User: A lysine on one helix of a SirA-like family protein from Photobacterium leiognathi sits where both chains of an antibody Fv meet. What does this site want from the antibody?

Target: MEILSLDLTTQRCPLALLLAKRACAKLLSEQQLELRISDSGARSDIPRYLLNHGYIIDTVVNDNTQLVMLVKKGHASTC

Starting Fv: VH: QVQLVQSGAEVKKPGASVKVSCKASGYNFTISELNWVRQAPGQGLEWMGWIFADGTMTNYAQKVQGRVTMTADTSTSTAYMDLRSLRSDDTAVYYCARYVSLDPDSYEYVWGQGTTVTVSS VL: DIVMTQTPLSLSVTPGQPASISCKSSQSLEDDPGDYLLYWYLQKPGQPPQLLIYKASNRASGVPDRFSGSGSGTDFTLKISRVEAEDVGIYYCMQDKGAPSTFGQGTKVEIK

Here is the predicted structure of the unmutated complex.
Amino acid sequence: MEILSLDLTTQRCPLALLLAKRACAKLLSEQQLELRISDSGARSDIPRYLLNHGYIIDTVVNDNTQLVMLVKKGHASTC
Amino acid sequence: QVQLVQSGAEVKKPGASVKVSCKASGYNFTISELNWVRQAPGQGLEWMGWIFADGTMTNYAQKVQGRVTMTADTSTSTAYMDLRSLRSDDTAVYYCARYVSLDPDSYEYVWGQGTTVTVSS
Amino acid sequence: DIVMTQTPLSLSVTPGQPASISCKSSQSLEDDPGDYLLYWYLQKPGQPPQLLIYKASNRASGVPDRFSGSGSGTDFTLKISRVEAEDVGIYYCMQDKGAPSTFGQGTKVEIK
């Protein structure tokens, strides 16, 4: 389906988390978001936030320089 | 001082296109989001779409999907909304808006002054 | 879409008296515990909307303390402790938890 992209590799928490929250909240059910993250705090906080809020994450890259994830909305039944 | 300054009023015929500009100043344009909202005469506010200011992500309201394109030029800190195939019910004041600050160093909530678009035959 | 319902749709107030506006959402607006993505705007005649309250209860910069917001979950209230002539206009609640962002129908406040 449509894959949107957000590069957060120049951002640190708390801004990185805020931007990720906003972008994911704007996803439609037929879209995925590719998130790129470098900050060590953000790499911990963002996946935790997304999983706790019912998003589905697929990790594409996880190395010592960055984390790249594909994110999509979960089904509404998780509320 | 945070500002969003929009282009001037437009009068168009049905079937034409309009491109409204929104020039931002006083904050980091590239890490902000912008919303486009319109208001028909005597009506409430209607969300049209959203753009992350670096242009990488957009979402459009279902009612205008396929007729609208939202873009941004980070070198001039200017966002654009291009609405095509205009109809008389597109007559409205169009606003660009920064609803909530996403930048921890900037807590500015600002709407542009509005651009009146009139579509009449 | 998250439906936002305001009541009343019109309110006529004697100067100096309190006013209260209700906004109900079709879904919880809670993002994190205690964080509600609910916003109140005032649109004065001929002007763009101006932010009054962000995240349900926080006054925006420059907003007088006679304005207050409260509520949680799906039920929110804007209160004006003493209505002044400059407070006339249309008040909107708005949610920004998801796409599309949606507004209430508006509440027209006028002085009688």

Expert: That lysine is K26, on a helix that also carries K21 and R22. Greasy patches lie nearby, including a strand bearing L4 and L6. Every structure and outcome here is computed, and none comes from an experiment. Numbering runs sequentially along each chain; binder residues carry VH or VL, and unlabelled ones are the target's.

User: VH W50, in CDR-H2, rests against K26. What does VH W50->R do?

Expert: The variant ranks far lower, with no reliable pose. In this setting, trading a broad ring for a positive charge beside K26 seems costly.

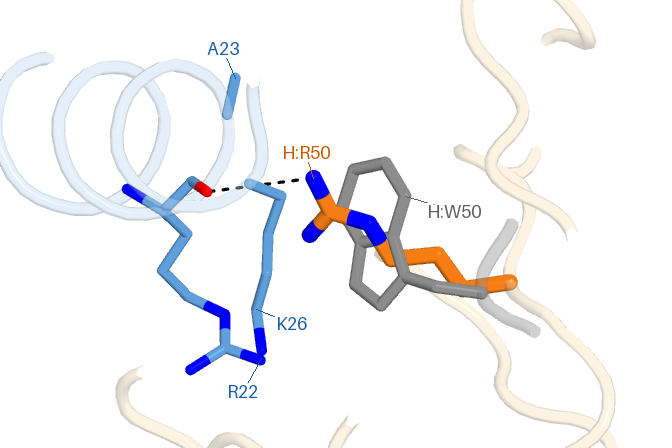
VH W50->R near R22, A23 and K26, with the old side chain gray, the new orange and target residues blue. Throughout, dashed lines are the polar contacts of just the one model drawn; the discussion ignores those that don't recur across predictions.

User: And VH E33->Q + VH F52->Y? The glutamate forms a salt bridge with R22, and the phenylalanine lies against L6.

Expert: Predicted affinity is much lower, and the placement is uncertain. The lost charge pair or a hydroxyl on a greasy surface could be responsible.

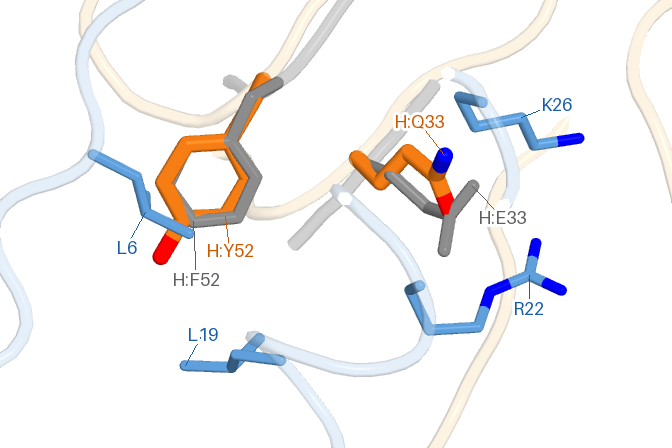
VH E33->Q + VH F52->Y laid onto the earlier pose, with L6, L19, R22 and K26.

User: VH L102, in CDR-H3, touches L18. What about VH L102->F?

Expert: It ranks about level. The ring finds no lasting contact, so the L18 contact may matter little. The starting Fv remains the working design.

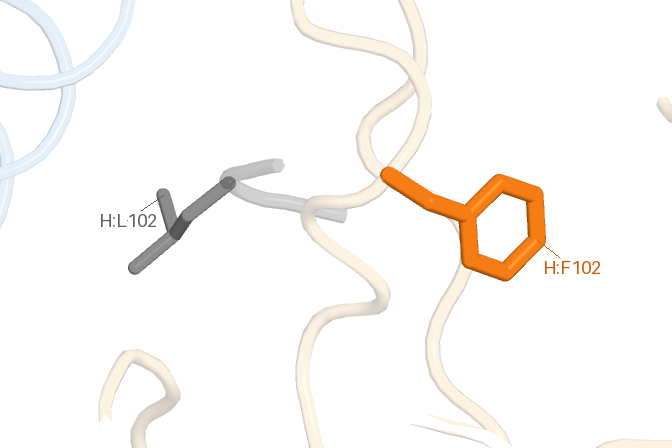
VH L102->F, with the old binder laid onto the new pose.

User: VH W50->Q + VL D32->A + VL K97->Y? The tryptophan meets K26, the aspartate pairs with K21, and the lysine grazes A25.

Expert: Together they are predicted to impair binding, and no dependable pose emerges. Losing both packing and a salt bridge is a plausible cause.

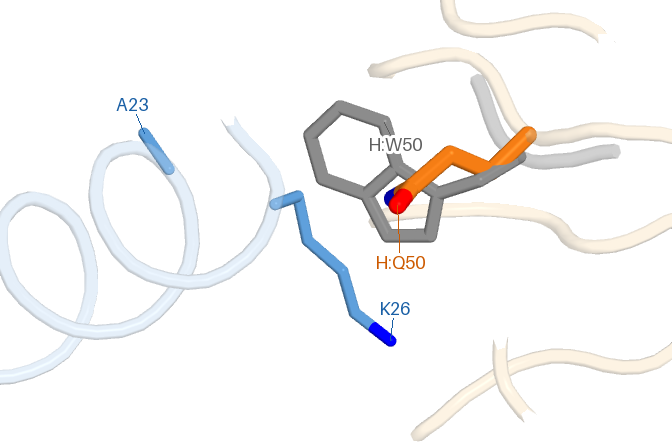
VH W50->Q beside A23 and K26.

User: VH D54, in CDR-H2, has no stable partner. How does VH D54->L fare?

Expert: This variant ranks higher and becomes the working design. The leucine settles against L6, probably burying greasy surface that a charged aspartate could not cover comfortably.

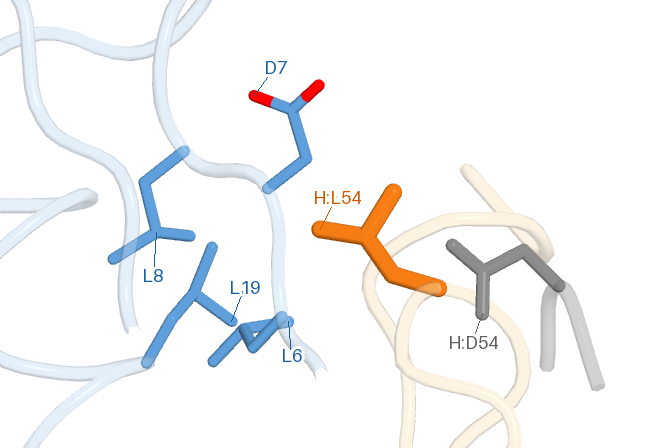
VH D54->L with L6, D7, L8 and L19.

User: What of VH L102->Y + VL P33->D + VL P100->Y? The leucine now touches L15 and L18, while neither proline holds a contact.

Expert: The set is predicted to boost binding and is kept. VH Y102 reaches L19 as well, VL Y100 covers L28, and VL D33 takes over the K21 salt bridge from VL D31 and VL D32. VL D32 turns to Y49 and H53, the VL G98 backbone bonds to K26, and VH N59 leaves L28. Broader packing may explain the gain, though no single edit can be credited.

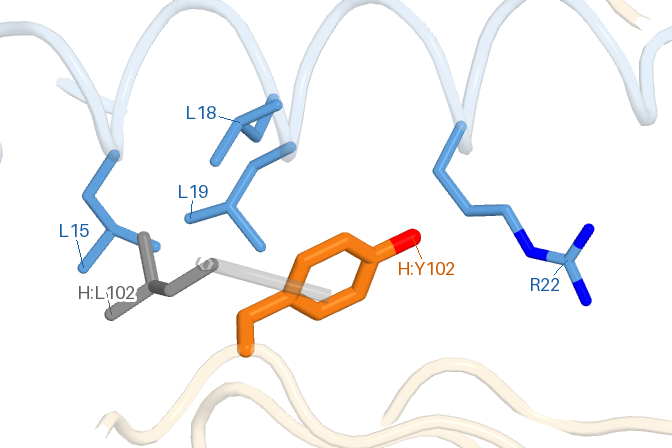
VH L102->Y with L15, L18, L19 and R22.

User: VH F52->S + VH L54->R + VH T56->D? The phenylalanine covers L6, L19 and A23, the leucine meets L6, and the threonine hydrogen-bonds with S5.

Expert: It ranks far lower, without a trustworthy pose. Polar and charged groups presumably suit this greasy patch poorly.

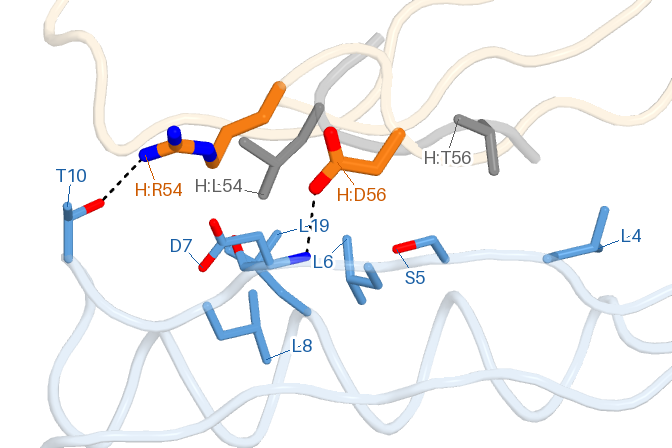
VH L54->R + VH T56->D near L4, S5, L6 and D7.

User: Consider VH W50->R + VH F52->M. The tryptophan still rests on K26, and the phenylalanine on L6, L19 and A23.

Expert: Predicted affinity is higher, and both edits join the working design. VH M52 keeps the ring's contacts and adds R22. VH R50 lies against K26, despite the positive charges there and on R22. VH L54 trades L6 for a backbone hydrogen bond with D7, and the backbones of VL D96 and VL K97 bond to K26. Since the same arginine alone ranks far lower in the starting Fv, context matters: perhaps flexible methionine lets the loops settle differently, or the intervening edits help.

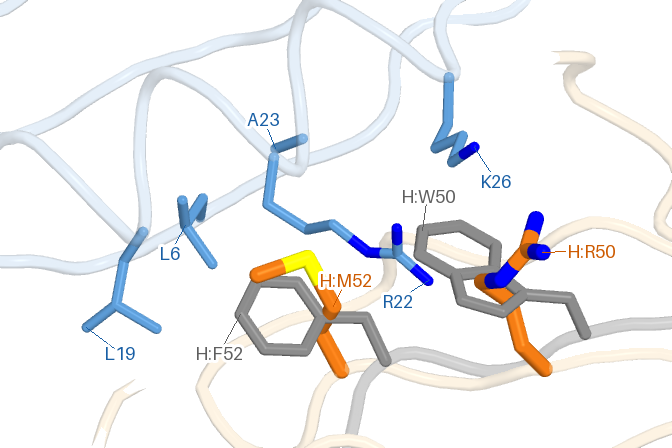
VH W50->R + VH F52->M with L6, L19, R22, A23 and K26.

User: VH S101 makes no regular contact. Does VH S101->E matter?

Expert: The ranking hardly moves, and the edit is dropped. The glutamate finds no partner, and the bond from VL K97 to K26 lapses.

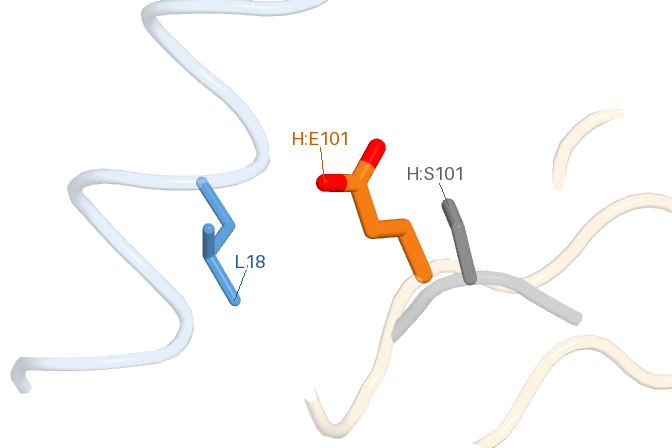
VH S101->E near L18.

User: How about VH Y99->D + VL D33->W? The tyrosine has no persistent contact, and the aspartate pairs with K21.

Expert: The pair is predicted to diminish binding. VH D99 gains a salt bridge with R22, but VL W33 merely leans on K21, and VH Y102 loses L18. The new charge pair apparently fails to repay those losses.

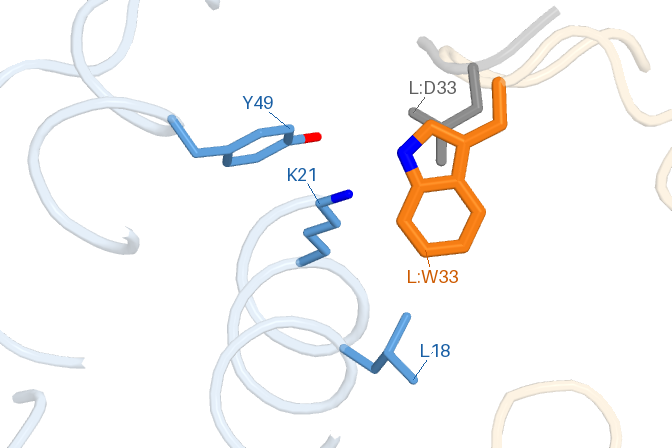
VL D33->W with L18, K21 and Y49.

User: VL K97 bonds to K26 through its backbone. What does VL K97->Y do alone?

Expert: Predicted affinity is essentially unchanged, so the lysine stays. The bond survives, as expected when the side chain takes no part in it.

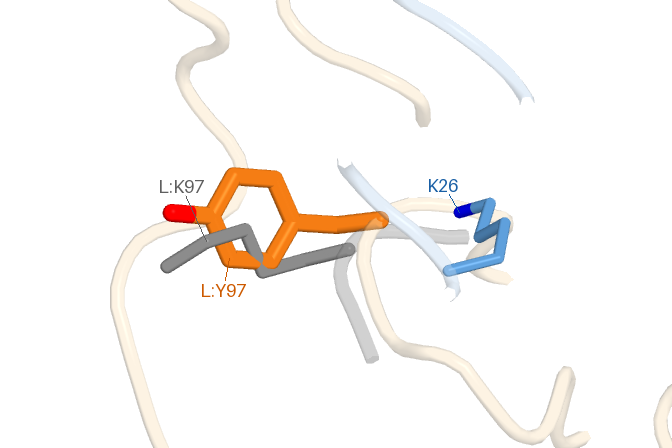
VL K97->Y beside K26.

User: VH M57->V + VL D96->Q? The methionine touches L4, A23, K26 and L27 and pairs backbones with S5. The aspartate bridges R22 and K26.

Expert: This ranks far lower and yields no convincing pose. Valine probably lacks methionine's reach, and glutamine cannot form salt bridges; either could account for it.

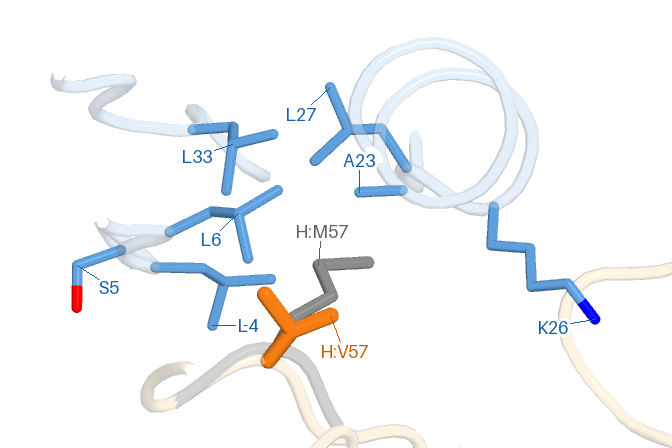
VH M57->V with L4, S5, A23, K26 and L27.

User: And VH D103->P, where the aspartate has no settled contact?

Expert: It ranks much the same and is not carried forward. Proline also stays clear of the target.

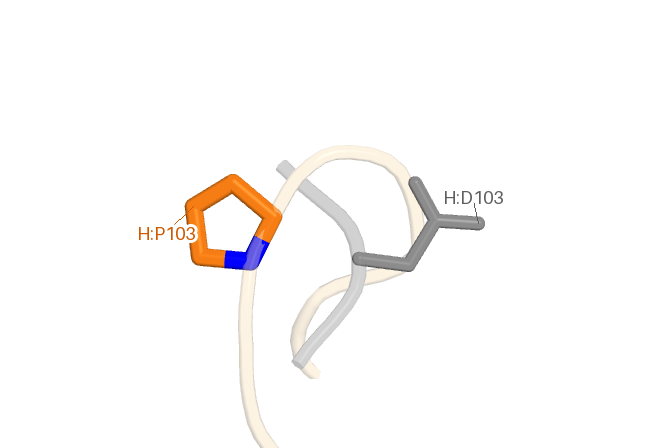
VH D103->P, with no target residue close enough to draw.

User: What about VH N28->G + VH L34->I? Neither CDR-H1 residue engages the target steadily.

Expert: They are predicted to improve binding, and the working design takes both. Neither new residue engages it either, so the contacts do not explain the gain.

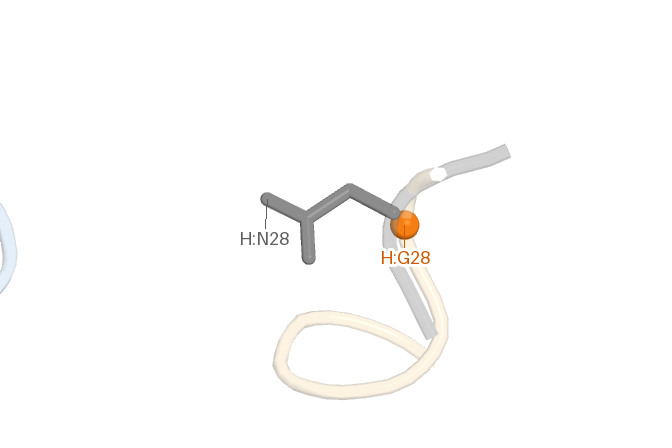
VH N28->G, with no target residue in drawing range.

User: VH R50->E + VH M57->L? The arginine sits by positive R22 and K26, and the methionine spans L4, A23, K26 and L27.

Expert: Predicted affinity is far lower. VH E50 forms a salt bridge with K26, but VH L57 keeps only L4 and A23 and loses the S5 backbone bond. VH M52 lets go of L19 and R22, and VH N59 of the K26 backbone. Matching charges seems not to offset the disturbed fit.

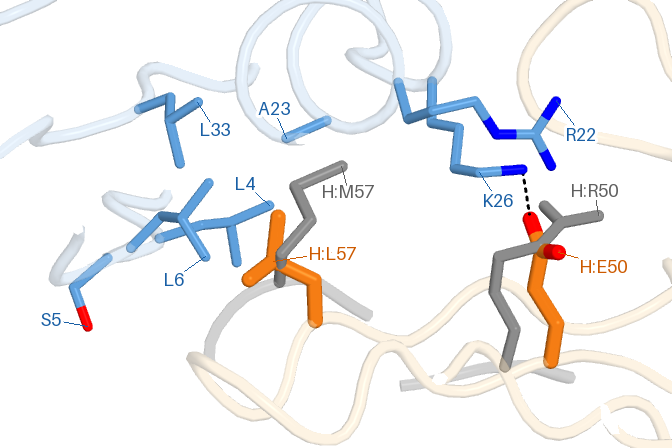
VH R50->E + VH M57->L with L4, S5, R22, A23 and K26.

User: And VH R50->E + VH M52->W? The arginine rests on K26, and this methionine covers L6, L19, R22 and A23.

Expert: The combination is predicted to impair binding sharply. The K26 salt bridge forms again, and the tryptophan adds K26 to the methionine's contacts. Yet hydrogen bonds vanish between VH M57 and S5, and from VH N59 and VL D96 to K26. The bulky ring may displace the loops, or the glutamate common to both variants may be at fault.

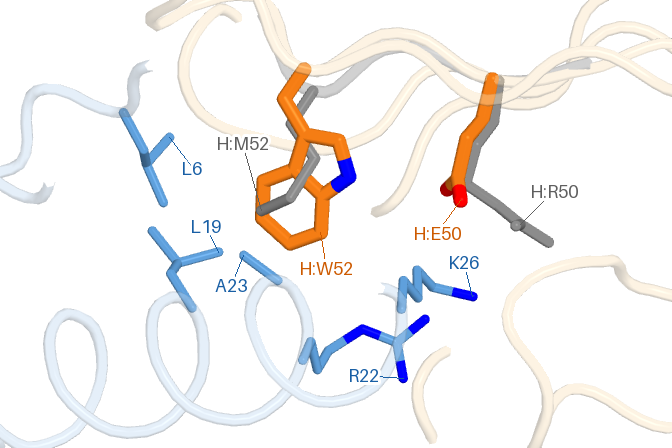
VH R50->E + VH M52->W with L6, L19, R22, A23 and K26.

User: VH T56->S + VL D96->Q? The threonine hydrogen-bonds with S5, and the aspartate pairs with R22 and K26.

Expert: The variant ranks far lower. Serine preserves the S5 bonds, whereas glutamine keeps only the backbone bond to K26. R22 also parts from VH R50 and VH M52. The lost salt bridges are the likeliest cause, although VL D96->Q never appears alone.

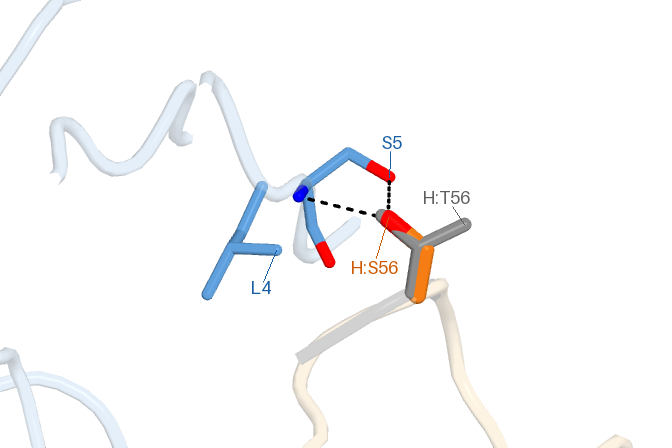
VH T56->S beside L4 and S5.

User: Which design comes out best?

Expert: The working design, which ranks far higher than the start. It carries VH N28->G + VH L34->I + VH W50->R + VH F52->M + VH D54->L + VH L102->Y + VL P33->D + VL P100->Y.

Its sequence: VH: QVQLVQSGAEVKKPGASVKVSCKASGYGFTISEINWVRQAPGQGLEWMGRIMALGTMTNYAQKVQGRVTMTADTSTSTAYMDLRSLRSDDTAVYYCARYVSYDPDSYEYVWGQGTTVTVSS VL: DIVMTQTPLSLSVTPGQPASISCKSSQSLEDDDGDYLLYWYLQKPGQPPQLLIYKASNRASGVPDRFSGSGSGTDFTLKISRVEAEDVGIYYCMQDKGAYSTFGQGTKVEIK

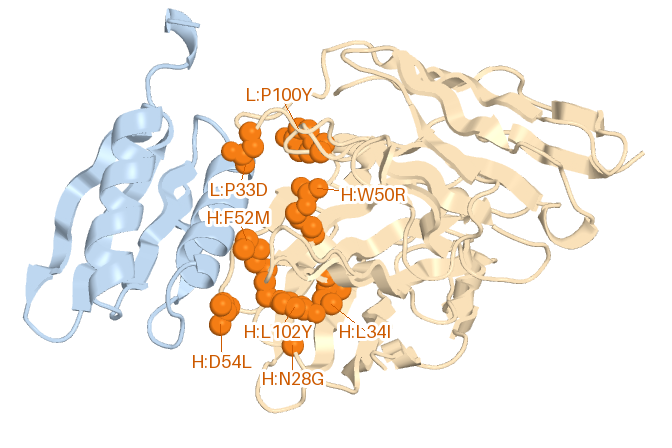
The final complex, with the target pale blue, the binder pale orange and changed side chains as orange spheres.

User: So what does this target want?

Expert: The predictions favor acidic side chains facing the basic helix: VH E33 at R22, VL D33 at K21, and VL D96 between R22 and K26, with the CDR-L3 backbone also holding K26. They favor flexible, greasy methionines at VH M52 and VH M57 between helix and strand, and backbone bonds from VH L54, VH T56 and VH M57 to D7 and S5. Hydrophobic side chains cover the edges, with VL Y100 on L28 and VH I31 on L15 and L19, where VH Y102 no longer shows a steady contact.

They disfavor variants that neutralize those acids, put polar groups over L6, or replace the methionines with branched or bulky residues, though that evidence comes from combined edits. Charge alone is a poor guide: VH R50 is tolerated beside K26 in the later setting, while variants with glutamate there gain a salt bridge, lose surrounding hydrogen bonds and rank far lower.